# Side-chain changes in an antibody against the SH2 domain of adapter protein D

The target is the SH2 domain of mouse SH2 domain-containing adapter protein D. The site spans a helix and its flanking loops, mixing exposed hydrophobic side chains with charged ones.

Target sequence: WFHGPLSRAEAENLLSLCKEGSYLVRLSETRAQDCILSLRSNQGSMHLKFARTRENQVVLGQHSGPFPSIPELVLHYSARPLPVQGAEHLALLYPV

Starting antibody Fv: VH: QVQLQESGAEVMKPGASVKISCKATGYTFTDAIMEWMKQRPGGGLEYIGEIIPLSGLTYYNEKFKGKATFTADTSSNTAYMQLSSLTSEDSAVYYCARLHILDSYWGQGTTLTVSS VL: DIELTQSPATLSVTPGDSVSLSCRASQSVKRFLHWYQQKSHEPPRLLIKYASTLASGIPSRFSGSGSGTDFTLSINSVETEDFGMYFCGQNSELPTTFGGGTKLEIK

Co-folded model of the target and the binder:
């Protein structure tokens, strides 16, 4: 599910034929240090930026618990509701 | 083929500790969460908590804090649950399970009997 | 903690009957409700995931419906291998919780 450098448009192309809950993690091509979660919803693709806390933990938005790494955050939300307003009905179900 | 093999049945005295193992095969151990459940006679299932083997991060159901301790050994692909200060209320079947990746896999269960 | 209430506690049926099992959540679990079957001396087996999706290898006579707080597992034309315990479980919020179970037994 990790794709390295991938543009938003390329991520949307990969997700356009996928069912809801399909996802990938990519590096931003415009902000090289940023990791992005791209997700298929029934309303189209969503793109969510991972952030790091002062303690060097990873979060997704303001409501996620902190995790030591992106793989752990993804594992936690692979079957559970995402901590993101507007996507709380979704989980990271199908890695692309 | 995914398989979770638990350690064998245990008979323990009150006040002792026991360590139950769960060996995983058929998948990359660090790619999934390992969960632990308790089932007492009468059939009710209780979630004890979980461990993420990738880093050792744990979550415990409040009911089991201080009772259960999880560890994972990524070199042997084995998760462990230690139960401390055993009482007769700890007599149950204990399962490890891998949930959350489109399907579920459960260990065969470990029967613990705590008696004087 | 989210409480899951299953009803009835016991269903006695003859093979060939169709049945429905209920699970009600104390608050919305959205679609994060799963159904498990457990036969005597066996670990639970996943039947239905995310309220209505049939798990791999499960016969099509099993189906699930509902969302939010009210969920139903249906078995069309019960077979002899279907007798046992049925549990609902939610992972919408930690801690994961399970219902008290419904025993499906031969009449």

Binder residues are marked HC (heavy chain) or LC (light chain), and unmarked residues belong to the target. Numbering runs sequentially along each chain rather than by an antibody scheme. All structures and binding outcomes here are computed, not measured.

At the start, the HC lies against Phe67, Glu72 and Leu75 and forms a salt bridge with Arg80, while the LC covers much of the loop from Ala79 to Leu93. Each variant is made from the running best, initially this design.

## 1. HC L54M and HC S55P

In CDR-H2, HC Leu54 rests on Pro71 and Glu72, and HC Ser55 hydrogen-bonds to Glu72. Relative to the running best, the changes seem to leave predicted complex formation about the same, and neither is kept. HC Met54 only grazes Glu72, HC Pro55 packs against it, and HC Ile52 gains Leu75. The serine's hydrogen bond appears replaceable, perhaps by this extra packing.

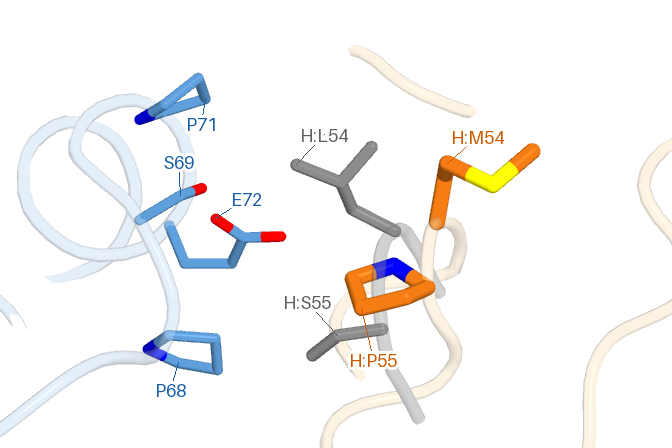
HC S55P and HC L54M beside Pro68, Pro71 and Glu72, with old side chains gray, new ones orange and target residues blue. In every panel, a dashed line is a polar contact in that particular model; the description keeps to bonds found in a majority of the models.

## 2. LC F32M and LC L94R

LC Phe32 in CDR-L1 lies against Arg80, Pro81, His89 and Ala91, while LC Leu94 in CDR-L3 brushes His76 and Arg80. Bottom line on the pair: much poorer predicted binding. No reliable complex emerges. Losing the ring and placing a positive charge near Arg80 are both plausible causes.

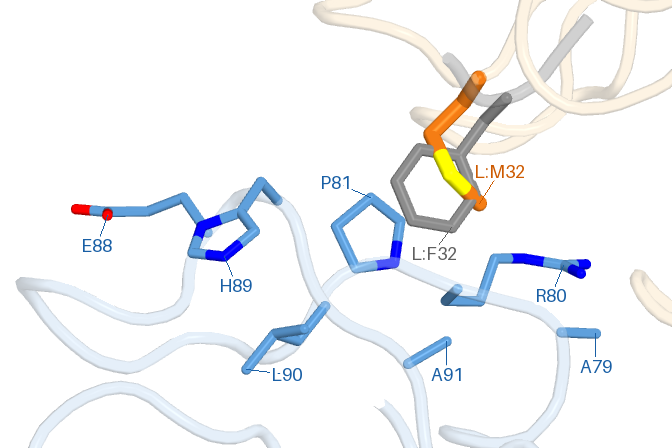
LC F32M with Arg80, Pro81, His89 and Ala91.

## 3. HC I52L and LC F32L

HC Ile52 in CDR-H2 contacts Glu72, and LC Phe32 covers the loop around Pro81. The predicted effect on binding is strongly unfavorable. The antibody cannot be placed with confidence. Leucine may be a poor substitute for a flat ring, though the altered branching at HC 52 could also matter.

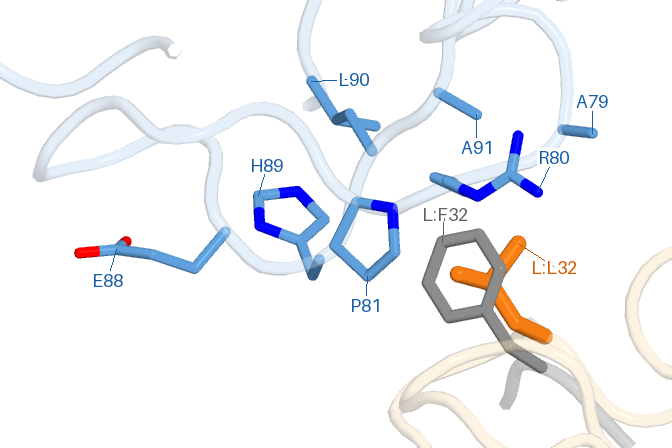
LC F32L beside Arg80, Pro81 and His89.

## 4. HC I33M and LC Y50N

HC Ile33 in CDR-H1 meets Leu75, and LC Tyr50 in CDR-L2 meets Leu93. Relative to the running best, these changes are predicted to strongly disfavor complex formation. The new contacts are uncertain. Flexible methionine and small, polar asparagine may each cover a target leucine less well.

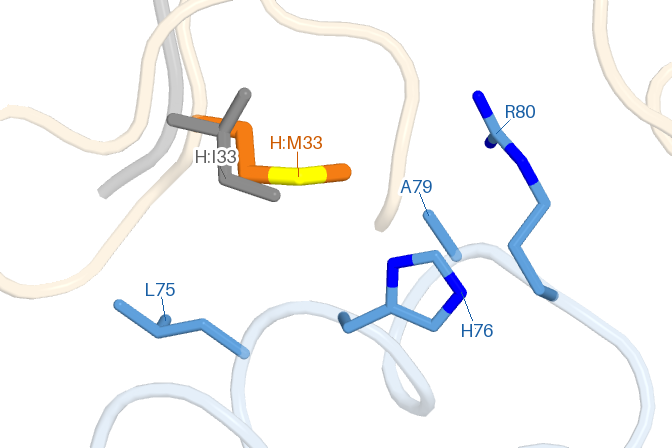
HC I33M near Leu75, His76 and Ala79.

## 5. HC S55G and LC F32L

HC Ser55 bonds to Glu72, and LC Phe32 sits against Pro81 and its neighbors. Bottom line: binding is expected to be far poorer. No dependable pose results. LC F32L, shared with variant 3, is the likelier cause, although glycine could also loosen CDR-H2.

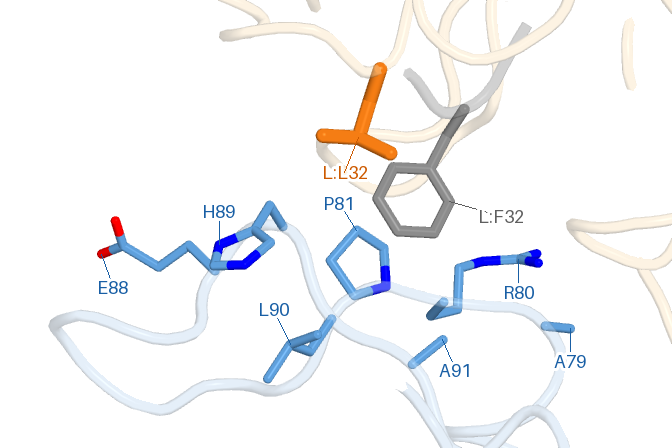
LC F32L among Ala79, Pro81, His89 and Ala91.

## 6. HC E50W and HC S55A

HC Glu50 in CDR-H2 makes the salt bridge to Arg80, and HC Ser55 bonds to Glu72. For binding to the target, the pair is computed to be highly unfavorable. The complex is left unresolved. Tryptophan removes the arginine's charge partner and adds bulk, which probably costs more than the missing serine hydroxyl.

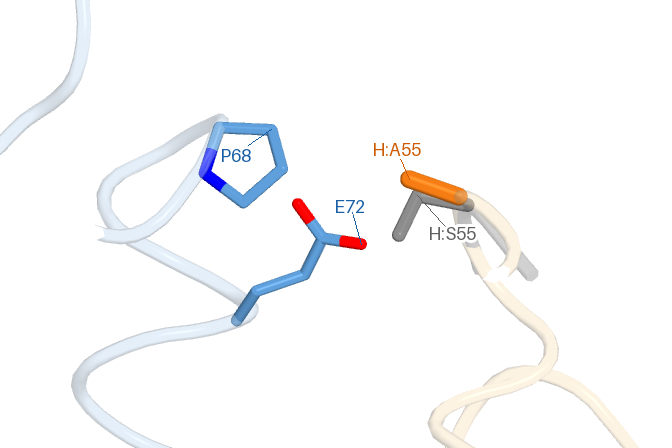
HC S55A beside Pro68 and Glu72.

## 7. HC A32F and LC K30E

HC Ala32 in CDR-H1 skims Leu75, while LC Lys30 in CDR-L1 leans on Glu88. Against the running best, the changes seem to sharply disfavor the modelled complex. No trustworthy arrangement is found. The new glutamate may repel Glu88, or the phenylalanine may be too large for its position.

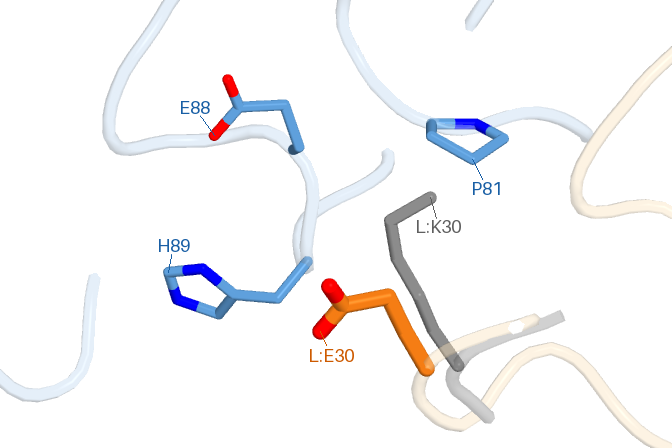
LC K30E with Pro81, Glu88 and His89.

## 8. LC F32M and LC N91T

LC Phe32 covers the Pro81 loop, and LC Asn91 in CDR-L3 hydrogen-bonds to the backbone of Ala79. The bottom line is much weaker predicted binding. The pose is too uncertain to read. Loss of the ring is again suspect, and branched threonine may also fit poorly beside Ala79.

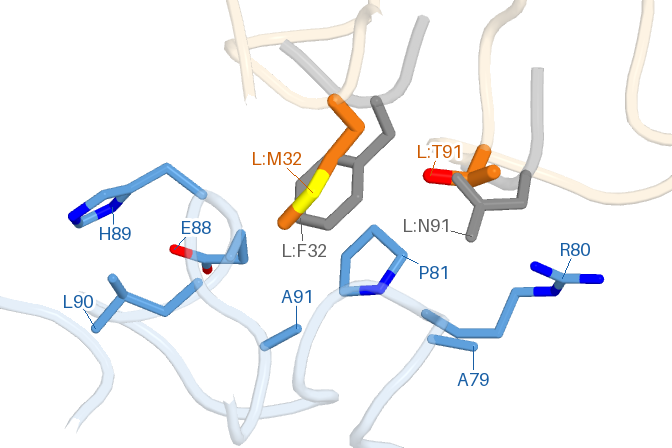
LC F32M and LC N91T near Ala79, Arg80, Pro81 and His89.

## 9. HC E50I and HC S55Q

HC Glu50 pairs with Arg80, and HC Ser55 with Glu72. The computed effect on binding is strongly unfavorable. No convincing complex forms. As in variant 6, removing the acid is the likely problem, but both variants also alter HC 55.

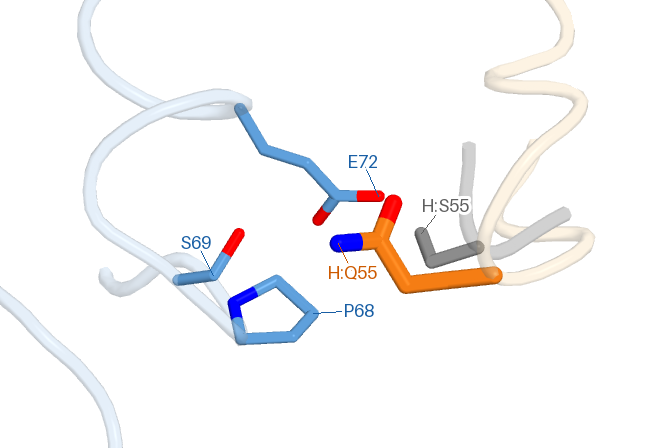
HC S55Q, laid onto the earlier design's pose, beside Pro68, Ser69 and Glu72.

## 10. HC S55Y and LC S92V

HC Ser55 bonds to Glu72, and LC Ser92 in CDR-L3 just reaches Pro81. Relative to the running best, the pair is predicted to heavily disfavor complex formation. With no reliable placement, contacts cannot explain the loss. Either larger side chain might crowd its surroundings.

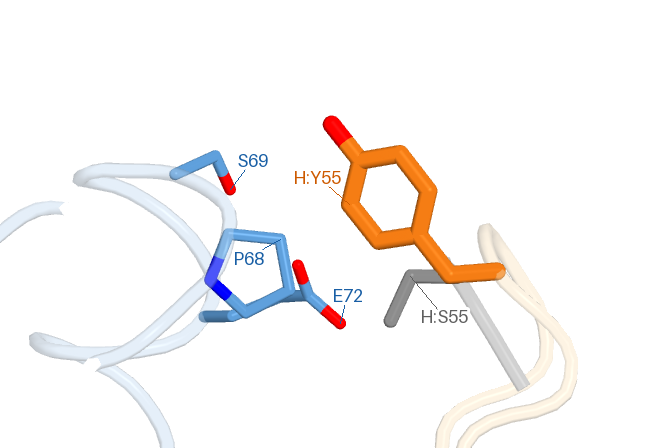
HC S55Y near Pro68, Ser69 and Glu72.

## 11. LC K30V and LC L94S

LC Lys30 lies against Glu88, and LC Leu94 lightly touches His76 and Arg80. Bottom line on these changes: poorer predicted binding. LC Val30 contacts His89 instead, and LC Ser94 has no consistent partner. The cost may come from losing a positive charge near Glu88, shortening LC 94, or both.

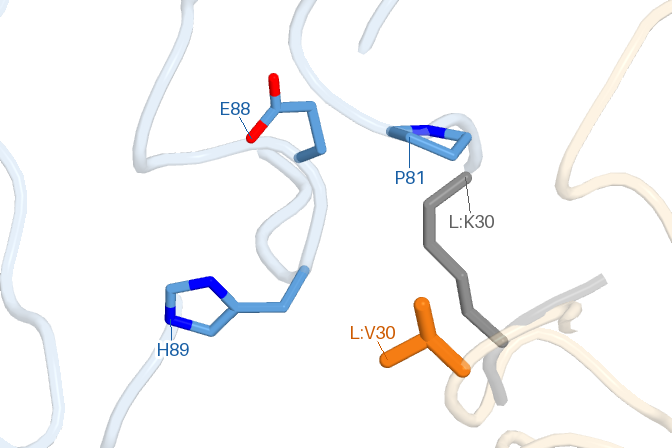
LC K30V beside Pro81, Glu88 and His89.

## 12. LC N91S and LC L94I

LC Asn91 bonds to the Ala79 backbone, and LC Leu94 grazes His76 and Arg80. The predicted effect on binding is unfavorable. LC Ser91 keeps the hydrogen bond and LC Ile94 settles against Arg80, so the contacts do not account for the decline.

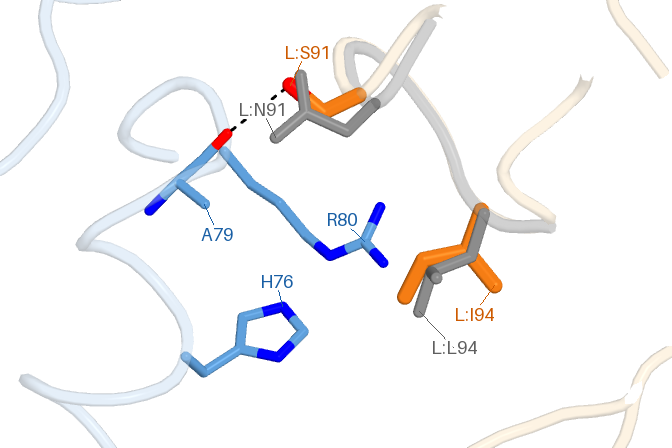
LC N91S and LC L94I with His76, Ala79 and Arg80.

## 13. LC N91R and LC T96V

LC Asn91 bonds to the Ala79 backbone, while LC Thr96, also in CDR-L3, makes no lasting target contact. Relative to the running best, the changes seem to favor predicted complex formation, and both are carried forward.

LC Arg91 only brushes Ala79, Arg80 and Pro81, and LC Val96 still lacks a partner. The new packing is in CDR-H3: HC Leu99 gains Ala79, and HC Leu102 trades Tyr94 for Ala79 and Leu93. The benefit may therefore be indirect, through a reseating of that hydrophobic loop, and neither change can be credited alone.

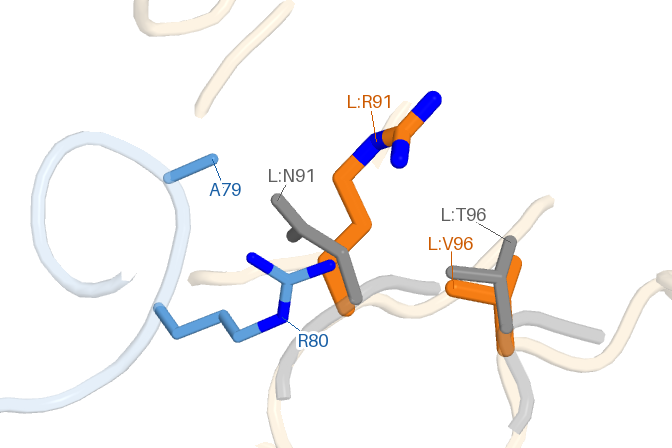
LC N91R and LC T96V near Ala79 and Arg80.

## 14. HC T30I and LC L94V

HC Thr30 in CDR-H1 skims Leu75, as LC Leu94 does His76 and Arg80. Bottom line: far poorer predicted binding than the new running best. No credible pose remains. Such slight original contacts do not explain so large a loss, though altered loop shapes might.

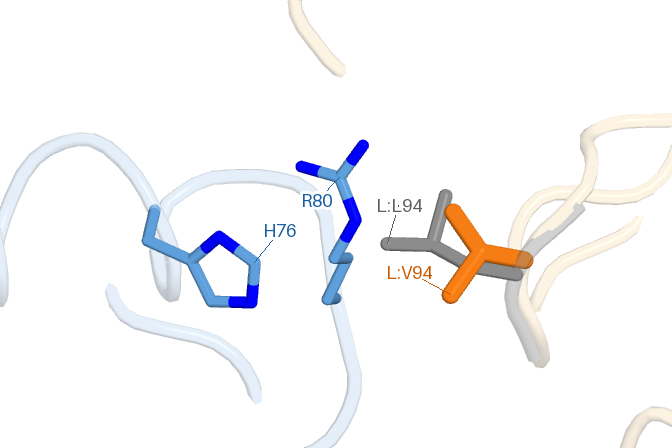
LC L94V beside His76 and Arg80.

## 15. HC I101W and LC F32M

HC Ile101 in CDR-H3 rests on Ser78 and Leu93, and LC Phe32 now spans Ala79 to Pro81 and His89 to Ala91. For the modelled interaction, the pair is highly unfavorable. The antibody's position becomes uncertain. Tryptophan may overfill its space, but LC F32M also features in the large losses of variants 2 and 8.

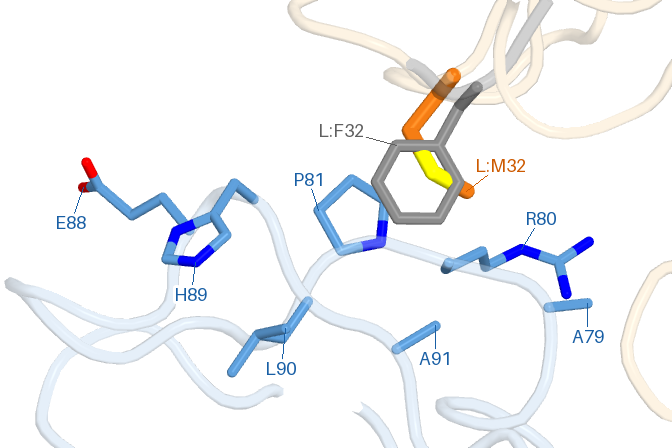
LC F32M among Ala79, Pro81, Leu90 and Ala91.

## 16. HC I52F and LC L94Y

In the running best, HC Ile52 only grazes Glu72 and Leu75, and LC Leu94 only grazes His76 and Arg80. The changes are predicted to favor complex formation, and both are kept.

HC Phe52 packs against Glu72, Leu75 and His76. LC Tyr94 lies against His76 and Arg80 and hydrogen-bonds to both. HC Ser55 shifts its packing from Glu72 to Pro68 and adds a backbone hydrogen bond to Glu72. The rings probably fill space around His76 that the aliphatic residues leave open, though their separate contributions are unknown.

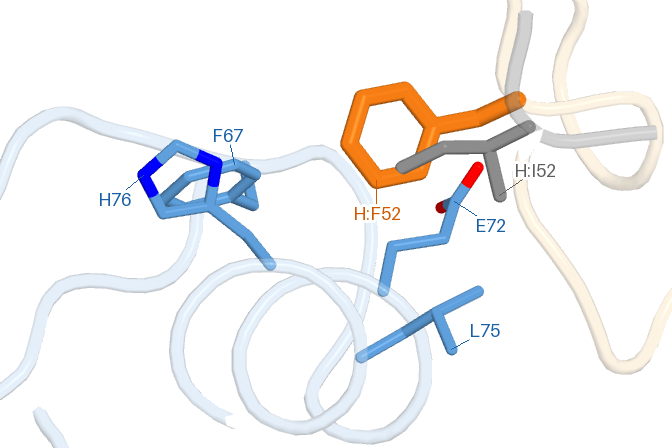
HC I52F with Phe67, Glu72, Leu75 and His76.

## 17. HC I101L and LC F32S

HC Ile101 contacts Ser78 and Leu93, and LC Phe32 covers the Pro81 loop. Bottom line on the pair: much poorer computed binding. HC Leu101 moves to Pro95, while LC Ser32 touches Pro81 and bonds to the Ala79 backbone. LC Tyr50 gains Ala91, but HC Phe52 loses His76, HC Leu57 loses Phe67 and LC Lys30 loses His89. The whole interface seems to shift, and the new hydrogen bond apparently cannot offset the lost packing.

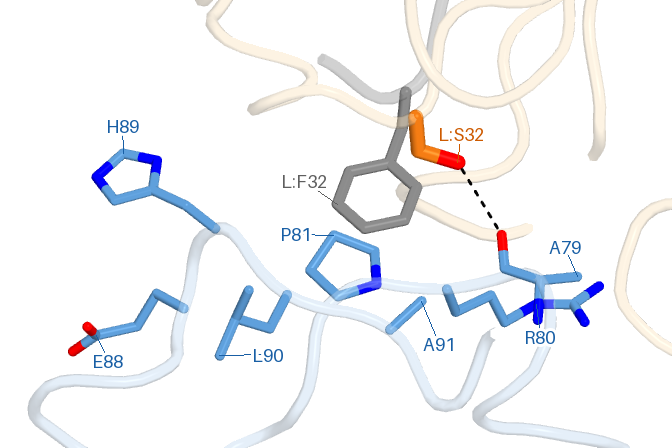
LC F32S beside Ala79, Pro81 and His89.

## 18. HC D31L and HC L57V

HC Asp31 in CDR-H1 just reaches Leu75, and HC Leu57 in CDR-H2 lies on Phe67 and Pro68. The expected effect on binding is strongly unfavorable. No well-defined complex results. Valine may be too short to reach Phe67, or replacing aspartate may expose an unhelpful hydrophobic group.

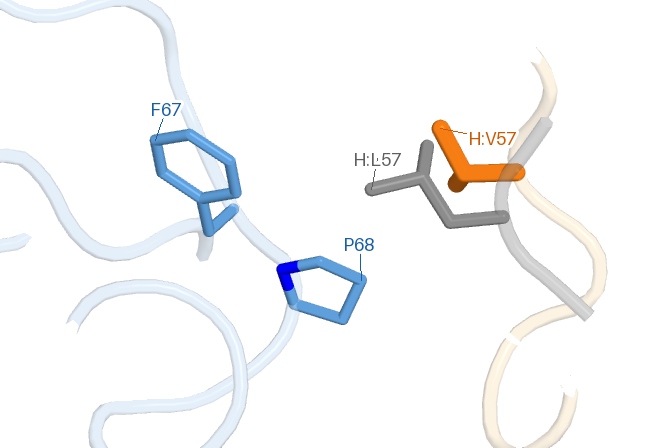
HC L57V near Phe67 and Pro68.

## The final design and what the target wants

Variant 16 is the overall best, carrying HC I52F, LC N91R, LC L94Y and LC T96V. Its predicted binding is far better than that of the starting design, and its interface is modelled with confidence.

Final sequence: VH: QVQLQESGAEVMKPGASVKISCKATGYTFTDAIMEWMKQRPGGGLEYIGEIFPLSGLTYYNEKFKGKATFTADTSSNTAYMQLSSLTSEDSAVYYCARLHILDSYWGQGTTLTVSS VL: DIELTQSPATLSVTPGDSVSLSCRASQSVKRFLHWYQQKSHEPPRLLIKYASTLASGIPSRFSGSGSGTDFTLSINSVETEDFGMYFCGQRSEYPVTFGGGTKLEIK

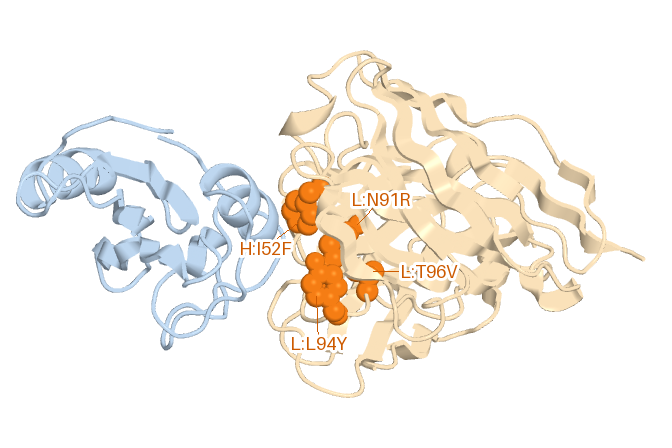
The whole final complex, with the target pale blue, the binder pale orange and side chains that differ from the start as orange spheres.

The predictions favor broad aromatic contact: phenylalanine at LC 32 across the loop around Pro81 and His89, and HC Phe52 together with LC Tyr94 around His76. They also favor keeping HC Glu50 opposite Arg80 and LC Lys30 near Glu88. Hydrophobic packing completes the interface, with HC Ile33 on Leu75, HC Leu57 on Phe67 and Pro68, LC Tyr50 on Leu93, and HC Leu99, HC Ile101 and HC Leu102 over the Ala79 and Leu93 patch.

LC Arg91 and LC Val96 are favored as a pair, even though the arginine ends up near the like-charged Arg80. HC 54 and HC 55 tolerate methionine and proline together in the starting design, without gain.

The predictions argue against replacing LC Phe32 with methionine, leucine or serine, removing the charges at HC 50 and LC 30, or shortening the side chains that cover hydrophobic patches. Because every variant combines two changes, these preferences are inferences, and keeping the ring at LC 32 has the most repeated support.